Editing a nanobody against the immunity protein Imm33

The target is a bacterial immunity protein Imm33 domain-containing protein, possibly just one domain of it.

Target sequence: MSKKFKLRADEIKDVAKGCGGCIATDMITVHGKKVGYMYRDEPRNDMDSGWCFMWGKESEKYMDDPSNHEIYDVNTIANYSPDIVEFLDAPYGSAFERNAEGKLVEIDD

Starting nanobody (both chains are numbered sequentially, with no antibody scheme): QVQLQESGGGLVQPGGSLRLSCAASGSISSFLFTGWYRQPPGKQREWVATIIIIGWISYADSVKGRFAISRDNAKNTVYLQMNDLKPEDTAVYYCNALRLKSVSWGQGTQVTVSS

In silico complex, binder last:
Amino acid sequence: MSKKFKLRADEIKDVAKGCGGCIATDMITVHGKKVGYMYRDEPRNDMDSGWCFMWGKESEKYMDDPSNHEIYDVNTIANYSPDIVEFLDAPYGSAFERNAEGKLVEIDD
Amino acid sequence: QVQLQESGGGLVQPGGSLRLSCAASGSISSFLFTGWYRQPPGKQREWVATIIIIGWISYADSVKGRFAISRDNAKNTVYLQMNDLKPEDTAVYYCNALRLKSVSWGQGTQVTVSS
């Protein structure tokens, strides 16, 4: 319903406009965590980028609750985690995970 | 971790119907997405349908109006209802799912549409 986002709408800058929509967990947008896992599925419609973003440390119980997820513009998520921008053109099926050094790196699956 | 197993394939005449099942070894309520793909003989695997955790459903153009994806969280099962089947629907059908940071695939079930 109404979520208290870490960034206000007037704080969102155009860093990844035109990339389409995505699904992400509230750990990023409400709790301010950086993207720790991202996966690109095939787009569901013309407005969908296919991207899914999560903190990567969410519990199973957290993930079970659909209200902990939301559809966003990819640009919105890129404002919370700008280091995703360089990977947004990756082929469908690509996955990236944040390593111990804090960098997103491509992984299998 | 989560194991997926498809069932419900078989031989069917054109115009017929089949319902495929994708049974999971654990809860499907945390599946961020789950979907169906198919691999026709001699061709690359292609996407068929997806349902995501918030309830959005999407279909490939070639199956819209004929196929319906659904899920039953109580039975840990995802379904693909296939109606008005055509010879070009002949393929091995696979289900997949993303849970947490793991994408799982089933082993596939053969669907053959032939007169």

Every structure and outcome here came from computer prediction, and none from an assay.

The first mutant carried I52Q, in the nanobody's CDR2. Ile52 had only grazed the target's Ile23, Arg44 and Ile71. Predicted binding was essentially unchanged, and the starting sequence remained the working design. Glutamine brushed the same residues just as lightly. A side chain so loosely engaged probably had little to lose by becoming polar, and the new amide found no partner.

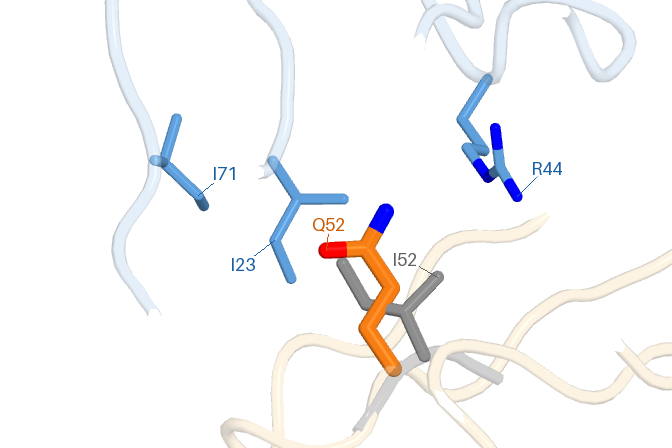
I52Q beside the target's Ile23, Arg44 and Ile71, with the old side chain in gray, the new one in orange and target residues in blue. Each close-up shows one of several predicted models, with close polar atoms joined by dashes; the text goes by what most predictions agree on, which may be fewer bonds.

K101S changed a CDR3 lysine that lay against the target's Tyr37, Gly56 and Glu97 and formed a salt bridge with that glutamate. The mutant ranked lower and was set aside. It could not be placed on the target with confidence, so its contacts were unknown. Lysine offers both a long hydrocarbon stem for packing and a positive tip for pairing with an acid, and serine, having neither, probably gave up both roles.

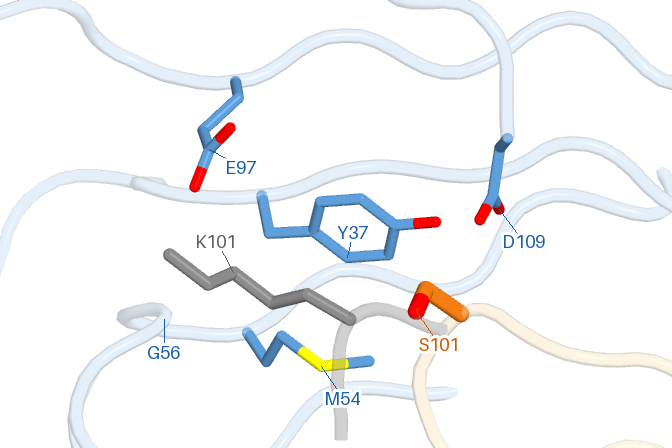
K101S with the target's Tyr37, Met54, Gly56, Glu97 and Asp109.

F31M altered a CDR1 residue that had no consistent contact with the target. Predicted binding was stronger, and the edit entered the working design. Met31 made no lasting contact either, while the nanobody's Leu100 lost its packing against the target's Met63. The contacts did not explain the gain, though a flexible side chain in place of a rigid ring might have let CDR1 settle differently.

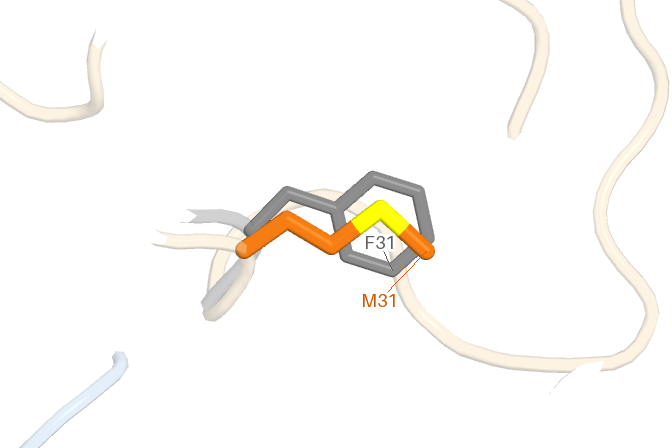
F31M, with no target residue near enough to be drawn.

Next door in CDR1, S30D replaced a serine that rested against Met63 and Asp64 on a target helix. The edit was computed to be strongly unfavorable and was dropped. No reliable binding arrangement emerged. The helix presents both Glu60 and Asp64, so aspartate would have brought a negative charge to an already acidic surface, besides being larger than serine.

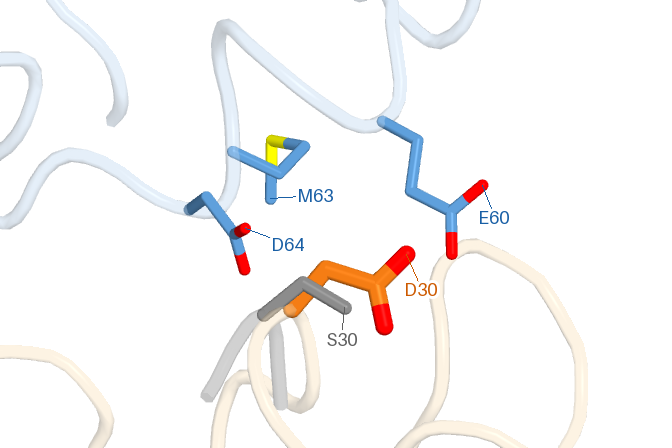
S30D near the target's Glu60, Met63 and Asp64.

S30K put the opposite charge on the same position, where serine touched the target's Met63 and Asp64. This mutant ranked lower, so Ser30 stayed. Lys30 packed against Asp64 and formed a salt bridge with it, but no longer touched Met63. The nanobody's Arg99 also paired with Asp64, and its Leu100 returned to Met63. However, its Ser29 lost a hydrogen bond to Asp64, and its Val103 lost a backbone hydrogen bond to the target's Asp109. The long side chain seemed to have rearranged the interface at a cost that the new salt bridges did not repay.

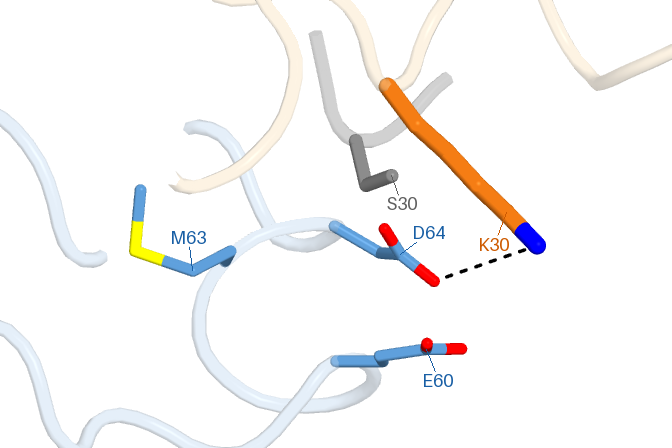
S30K with the target's Glu60, Met63 and Asp64.

S30M+V103L paired another replacement of that helix-facing serine with an edit in CDR3. There, Val103 lay against the target's Tyr39 and Asp109 and made the backbone hydrogen bond to the latter. Predicted binding was weaker, and neither edit was kept. The model gave no trustworthy placement. Methionine may have been too large for position 30, as lysine appeared to be, but its effect could not be separated from that of the leucine.

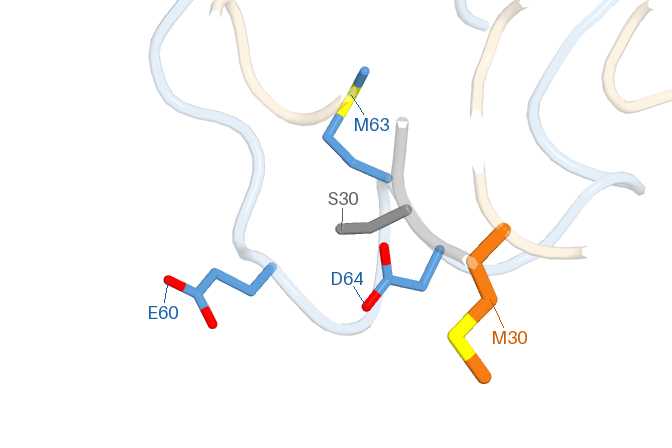
S30M, one edit of the pair, near the target's Glu60, Met63 and Asp64.

In CDR2, W56I replaced a tryptophan that packed against the target's Ile71. The mutant ranked higher and became the working design, now carrying F31M+W56I. Ile56 made only glancing contact with Ile71, and the nanobody's Leu32 lost its contact with the target's His69. These losses offered no clear reason for the improvement. They did suggest that the large ring was dispensable, and that touching the target is not always the same as helping to bind it.

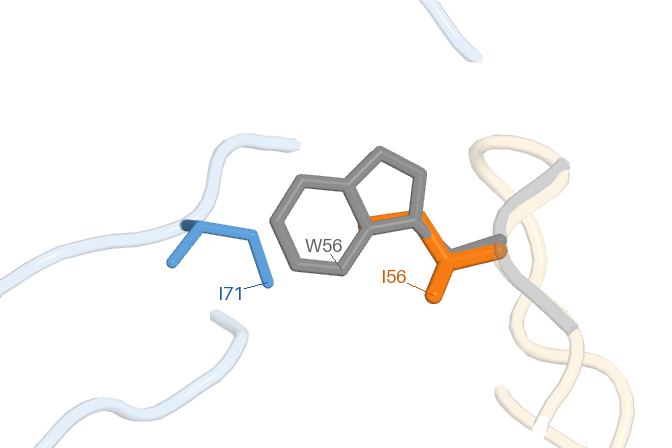
W56I beside the target's Ile71.

L32M+T34A made two changes in CDR1. Leu32 sat against Ile23 and Cys52 on the target's strands, whereas Thr34 had no regular partner on the target. The pair was computed to be favorable, and both edits joined the working design. Met32 kept the leucine's contacts and also reached the target's Ala24 and Met54, while Ala34 stayed out of the interface. Elsewhere, the nanobody's Ile53 gained packing on the target's Pro66 and its Leu100 regained Met63, although its Lys101 packed less against Glu97. Methionine's longer, unbranched chain plausibly fitted this hydrophobic patch more fully, but neither edit was tried alone, so the credit belonged to the pair.

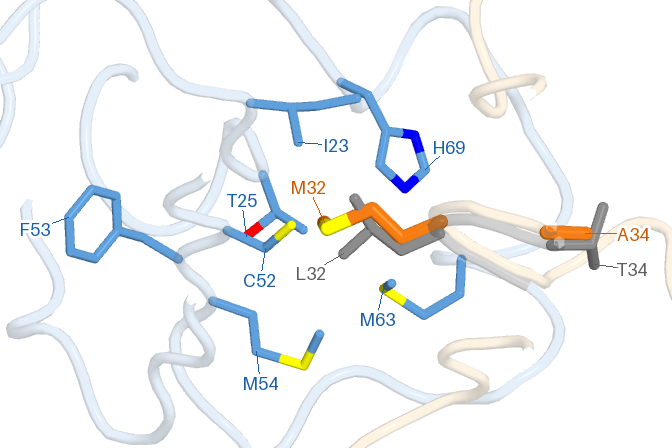
L32M+T34A with nearby target residues, including Ile23, Cys52, Met54 and His69.

L98P changed a CDR3 leucine that packed against the target's Tyr37, Cys52 and Met54, part of the patch that the nanobody's Met32 touched. Predicted binding was much weaker, and the edit was discarded. No dependable complex was obtained. Proline lacks leucine's reach, so it probably left this hydrophobic surface uncovered. Its ring also restricts the backbone and may have distorted the loop, though this mutant alone could not distinguish the two effects.

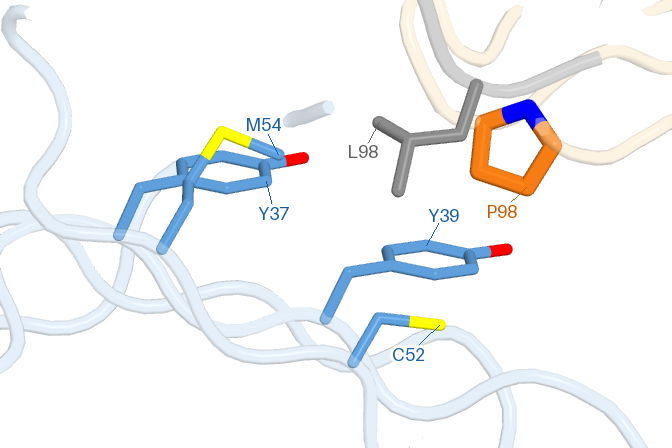
L98P, overlaid on the working design's pose, with the target's Tyr37, Tyr39, Cys52 and Met54.

Two residues along, L100E replaced the leucine that leaned on the target's Met63. The mutant ranked far lower, and Leu100 was retained. Its position on the target was uncertain. Glutamate would have exchanged a hydrophobic contact for a negative charge close to the target's Glu58 and Glu60. Since the Met63 contact had come and gone in earlier designs, repulsion may have mattered more than the lost packing.

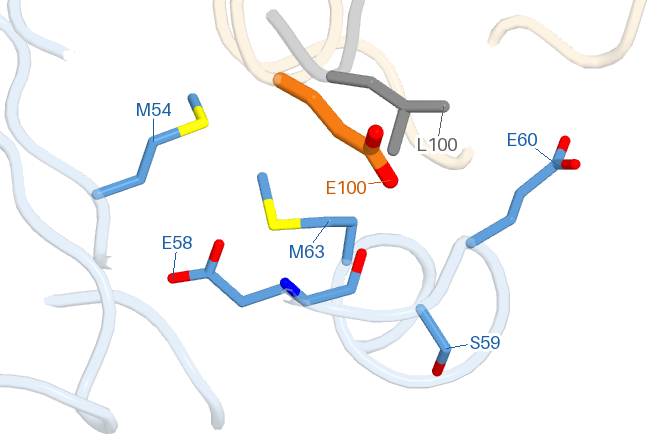
L100E, overlaid on the working design's pose, among target residues including Glu58, Glu60 and Met63.

Back in CDR1, S29Y replaced a serine that was hydrogen bonded to the target's Asp64. The edit was computed to be highly unfavorable and was not carried forward. The prediction did not settle on a credible binding mode. Tyrosine also has a hydroxyl, but holds it at the far end of a bulky ring, so it probably could not reproduce serine's short link to the helix.

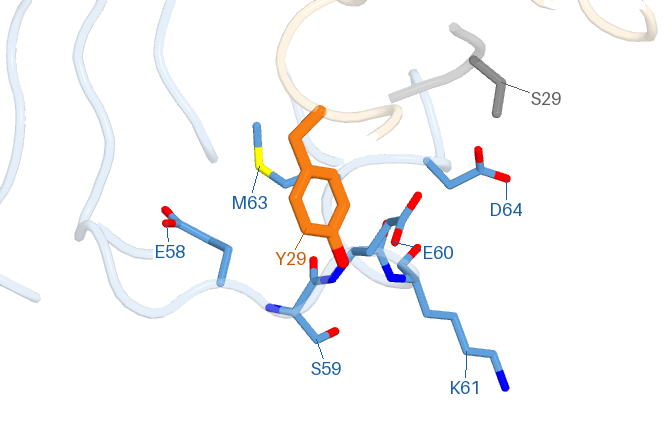
S29Y, overlaid on the working design's pose, beside the target's stretch from Glu58 to Asp64.

S30G removed the side chain of Ser30, which by then packed only against the target's Met63. The mutant ranked about level with the working design, which kept its serine. Gly30 made a backbone hydrogen bond to the target's Asp64, and the nanobody's Arg99 formed a salt bridge there, while its Ser29 lost its own bond to that aspartate. The nanobody's Ile52 also gained packing on the target's Ile71. These exchanges apparently balanced out. Taken with the aspartate, lysine and methionine mutants, the result suggested that smallness mattered more at position 30 than the hydroxyl did.

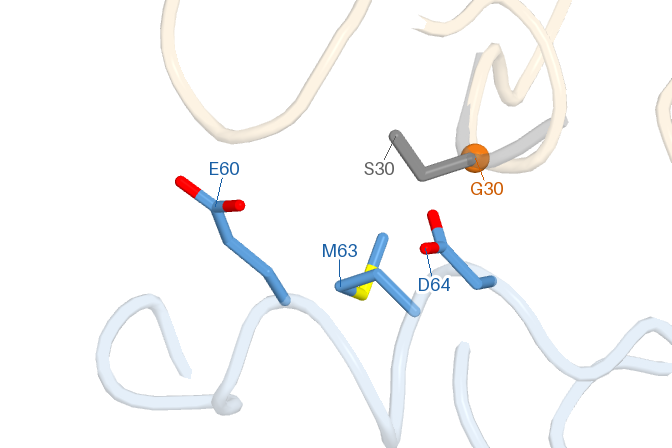
S30G with the target's Glu60, Met63 and Asp64.

I54S changed a CDR2 isoleucine that lay against His69 and Ile71 on a target strand. Predicted binding became far weaker, so Ile54 stayed. Ser54 made no persistent contact with the target. The small polar side chain presumably could not cover the surface that isoleucine had buried. Nearby positions 52 and 56 had accepted their edits, which pointed to position 54 as a main hydrophobic anchor of this loop.

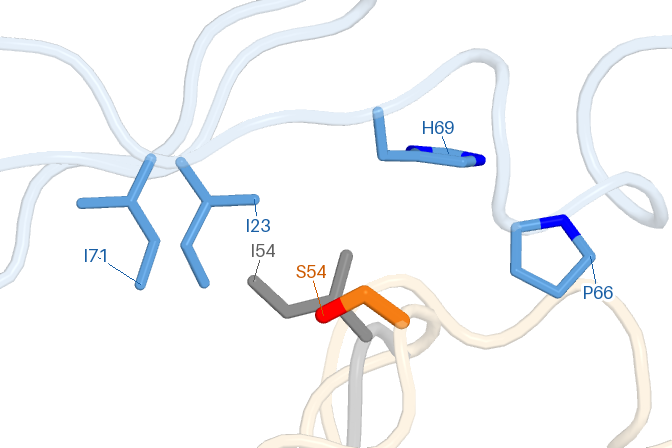
I54S with the target's Ile23, Pro66, His69 and Ile71.

T50I, also in CDR2, replaced a threonine that packed against Arg44 in a target loop. This mutant ranked lower and was left behind. Ile50 still touched Arg44, but the nanobody's Ile52 lost the packing it had by then acquired on the target's Ile23. Isoleucine is branched like threonine but larger and without a hydroxyl, so it may have nudged its neighbors or suited the charged surroundings less well.

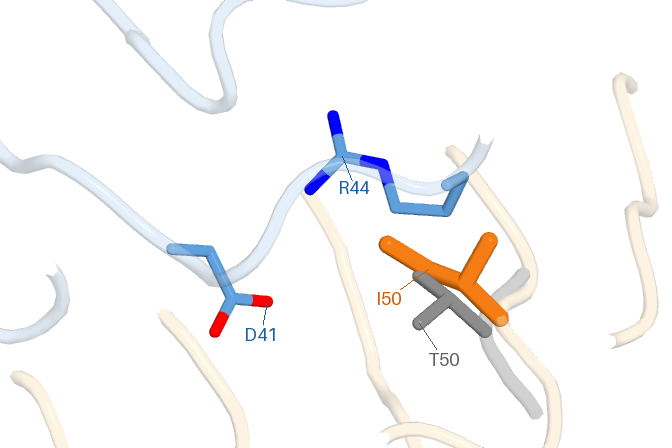
T50I near the target's Asp41 and Arg44.

S29H+S102T combined edits in CDR1 and CDR3. Ser29 supplied its hydrogen bond to the target's Asp64, while Ser102 only skimmed the target's Tyr37 and Asp109. The combination was computed to be markedly unfavorable, and both serines were kept. His29 rested against Asp64 without the hydrogen bond, and Thr102 had no stable contact. A ring again seemed a poor fit at position 29, in line with the tyrosine mutant, although the threonine could have contributed to the loss.

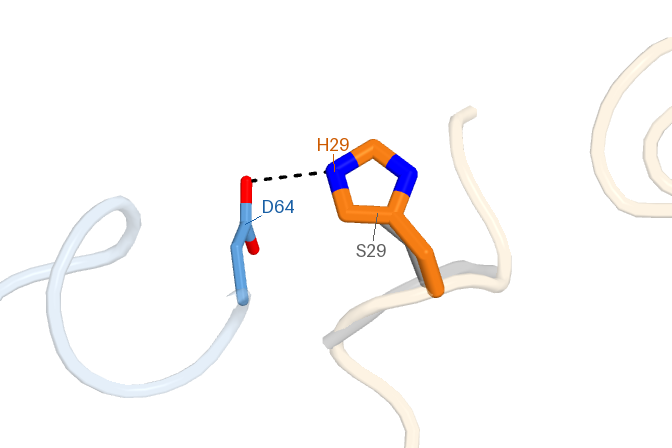
S29H, one edit of the pair, beside the target's Asp64.

L98S revisited the CDR3 leucine that covered the target's Tyr37, Cys52 and Met54. The mutant ranked much lower and was not adopted. It gave no convincing docked structure. Serine imposes none of proline's backbone restriction, yet it also fared badly, so the simplest explanation for both mutants was the loss of leucine's hydrophobic packing.

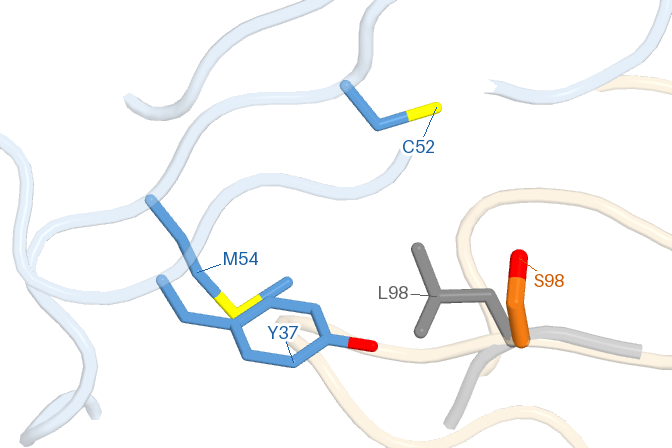
L98S, overlaid on the working design's pose, with the target's Tyr37, Cys52 and Met54.

The best design overall carried F31M+L32M+T34A+W56I. It ranked far higher than the starting nanobody, and its interface was predicted with confidence.

Final sequence: QVQLQESGGGLVQPGGSLRLSCAASGSISSMMFAGWYRQPPGKQREWVATIIIIGIISYADSVKGRFAISRDNAKNTVYLQMNDLKPEDTAVYYCNALRLKSVSWGQGTQVTVSS

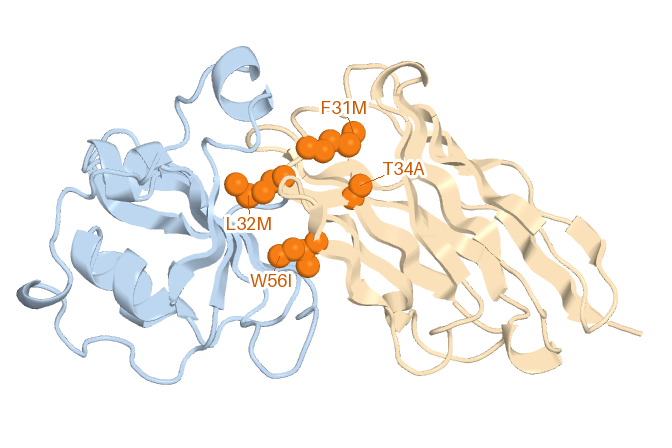
The whole final complex, with the target in pale blue, the nanobody in pale orange and the side chains that differ from the start as orange spheres.

For this target, the predictions favored hydrophobic side chains on the exposed strands. The nanobody's Leu98 and Met32 covered the patch around the target's Cys52 and Met54, and its Ile54 covered His69 and Ile71. Methionine at 31 and isoleucine at 56 were also preferred, for reasons the contacts did not reveal. The nanobody's Phe33, Tyr37 and Trp47 contacted the target's stretch from Tyr39 to Arg44, but were never varied.

Along the acidic helix, the predictions favored small nanobody residues, with serine at 29 to bond with the target's Asp64 and serine or glycine at 30. Leucine at 100 suited the target's Met63, and the untested Arg99 of the nanobody paired with Glu60. Lysine at 101 was favored for reaching the target's Glu97, and threonine at 50 beside its Arg44. The changes to avoid, by these predictions, were acids at nanobody positions 30 and 100, bulk at 29 or 30, and short replacements at 54, 98 or 101.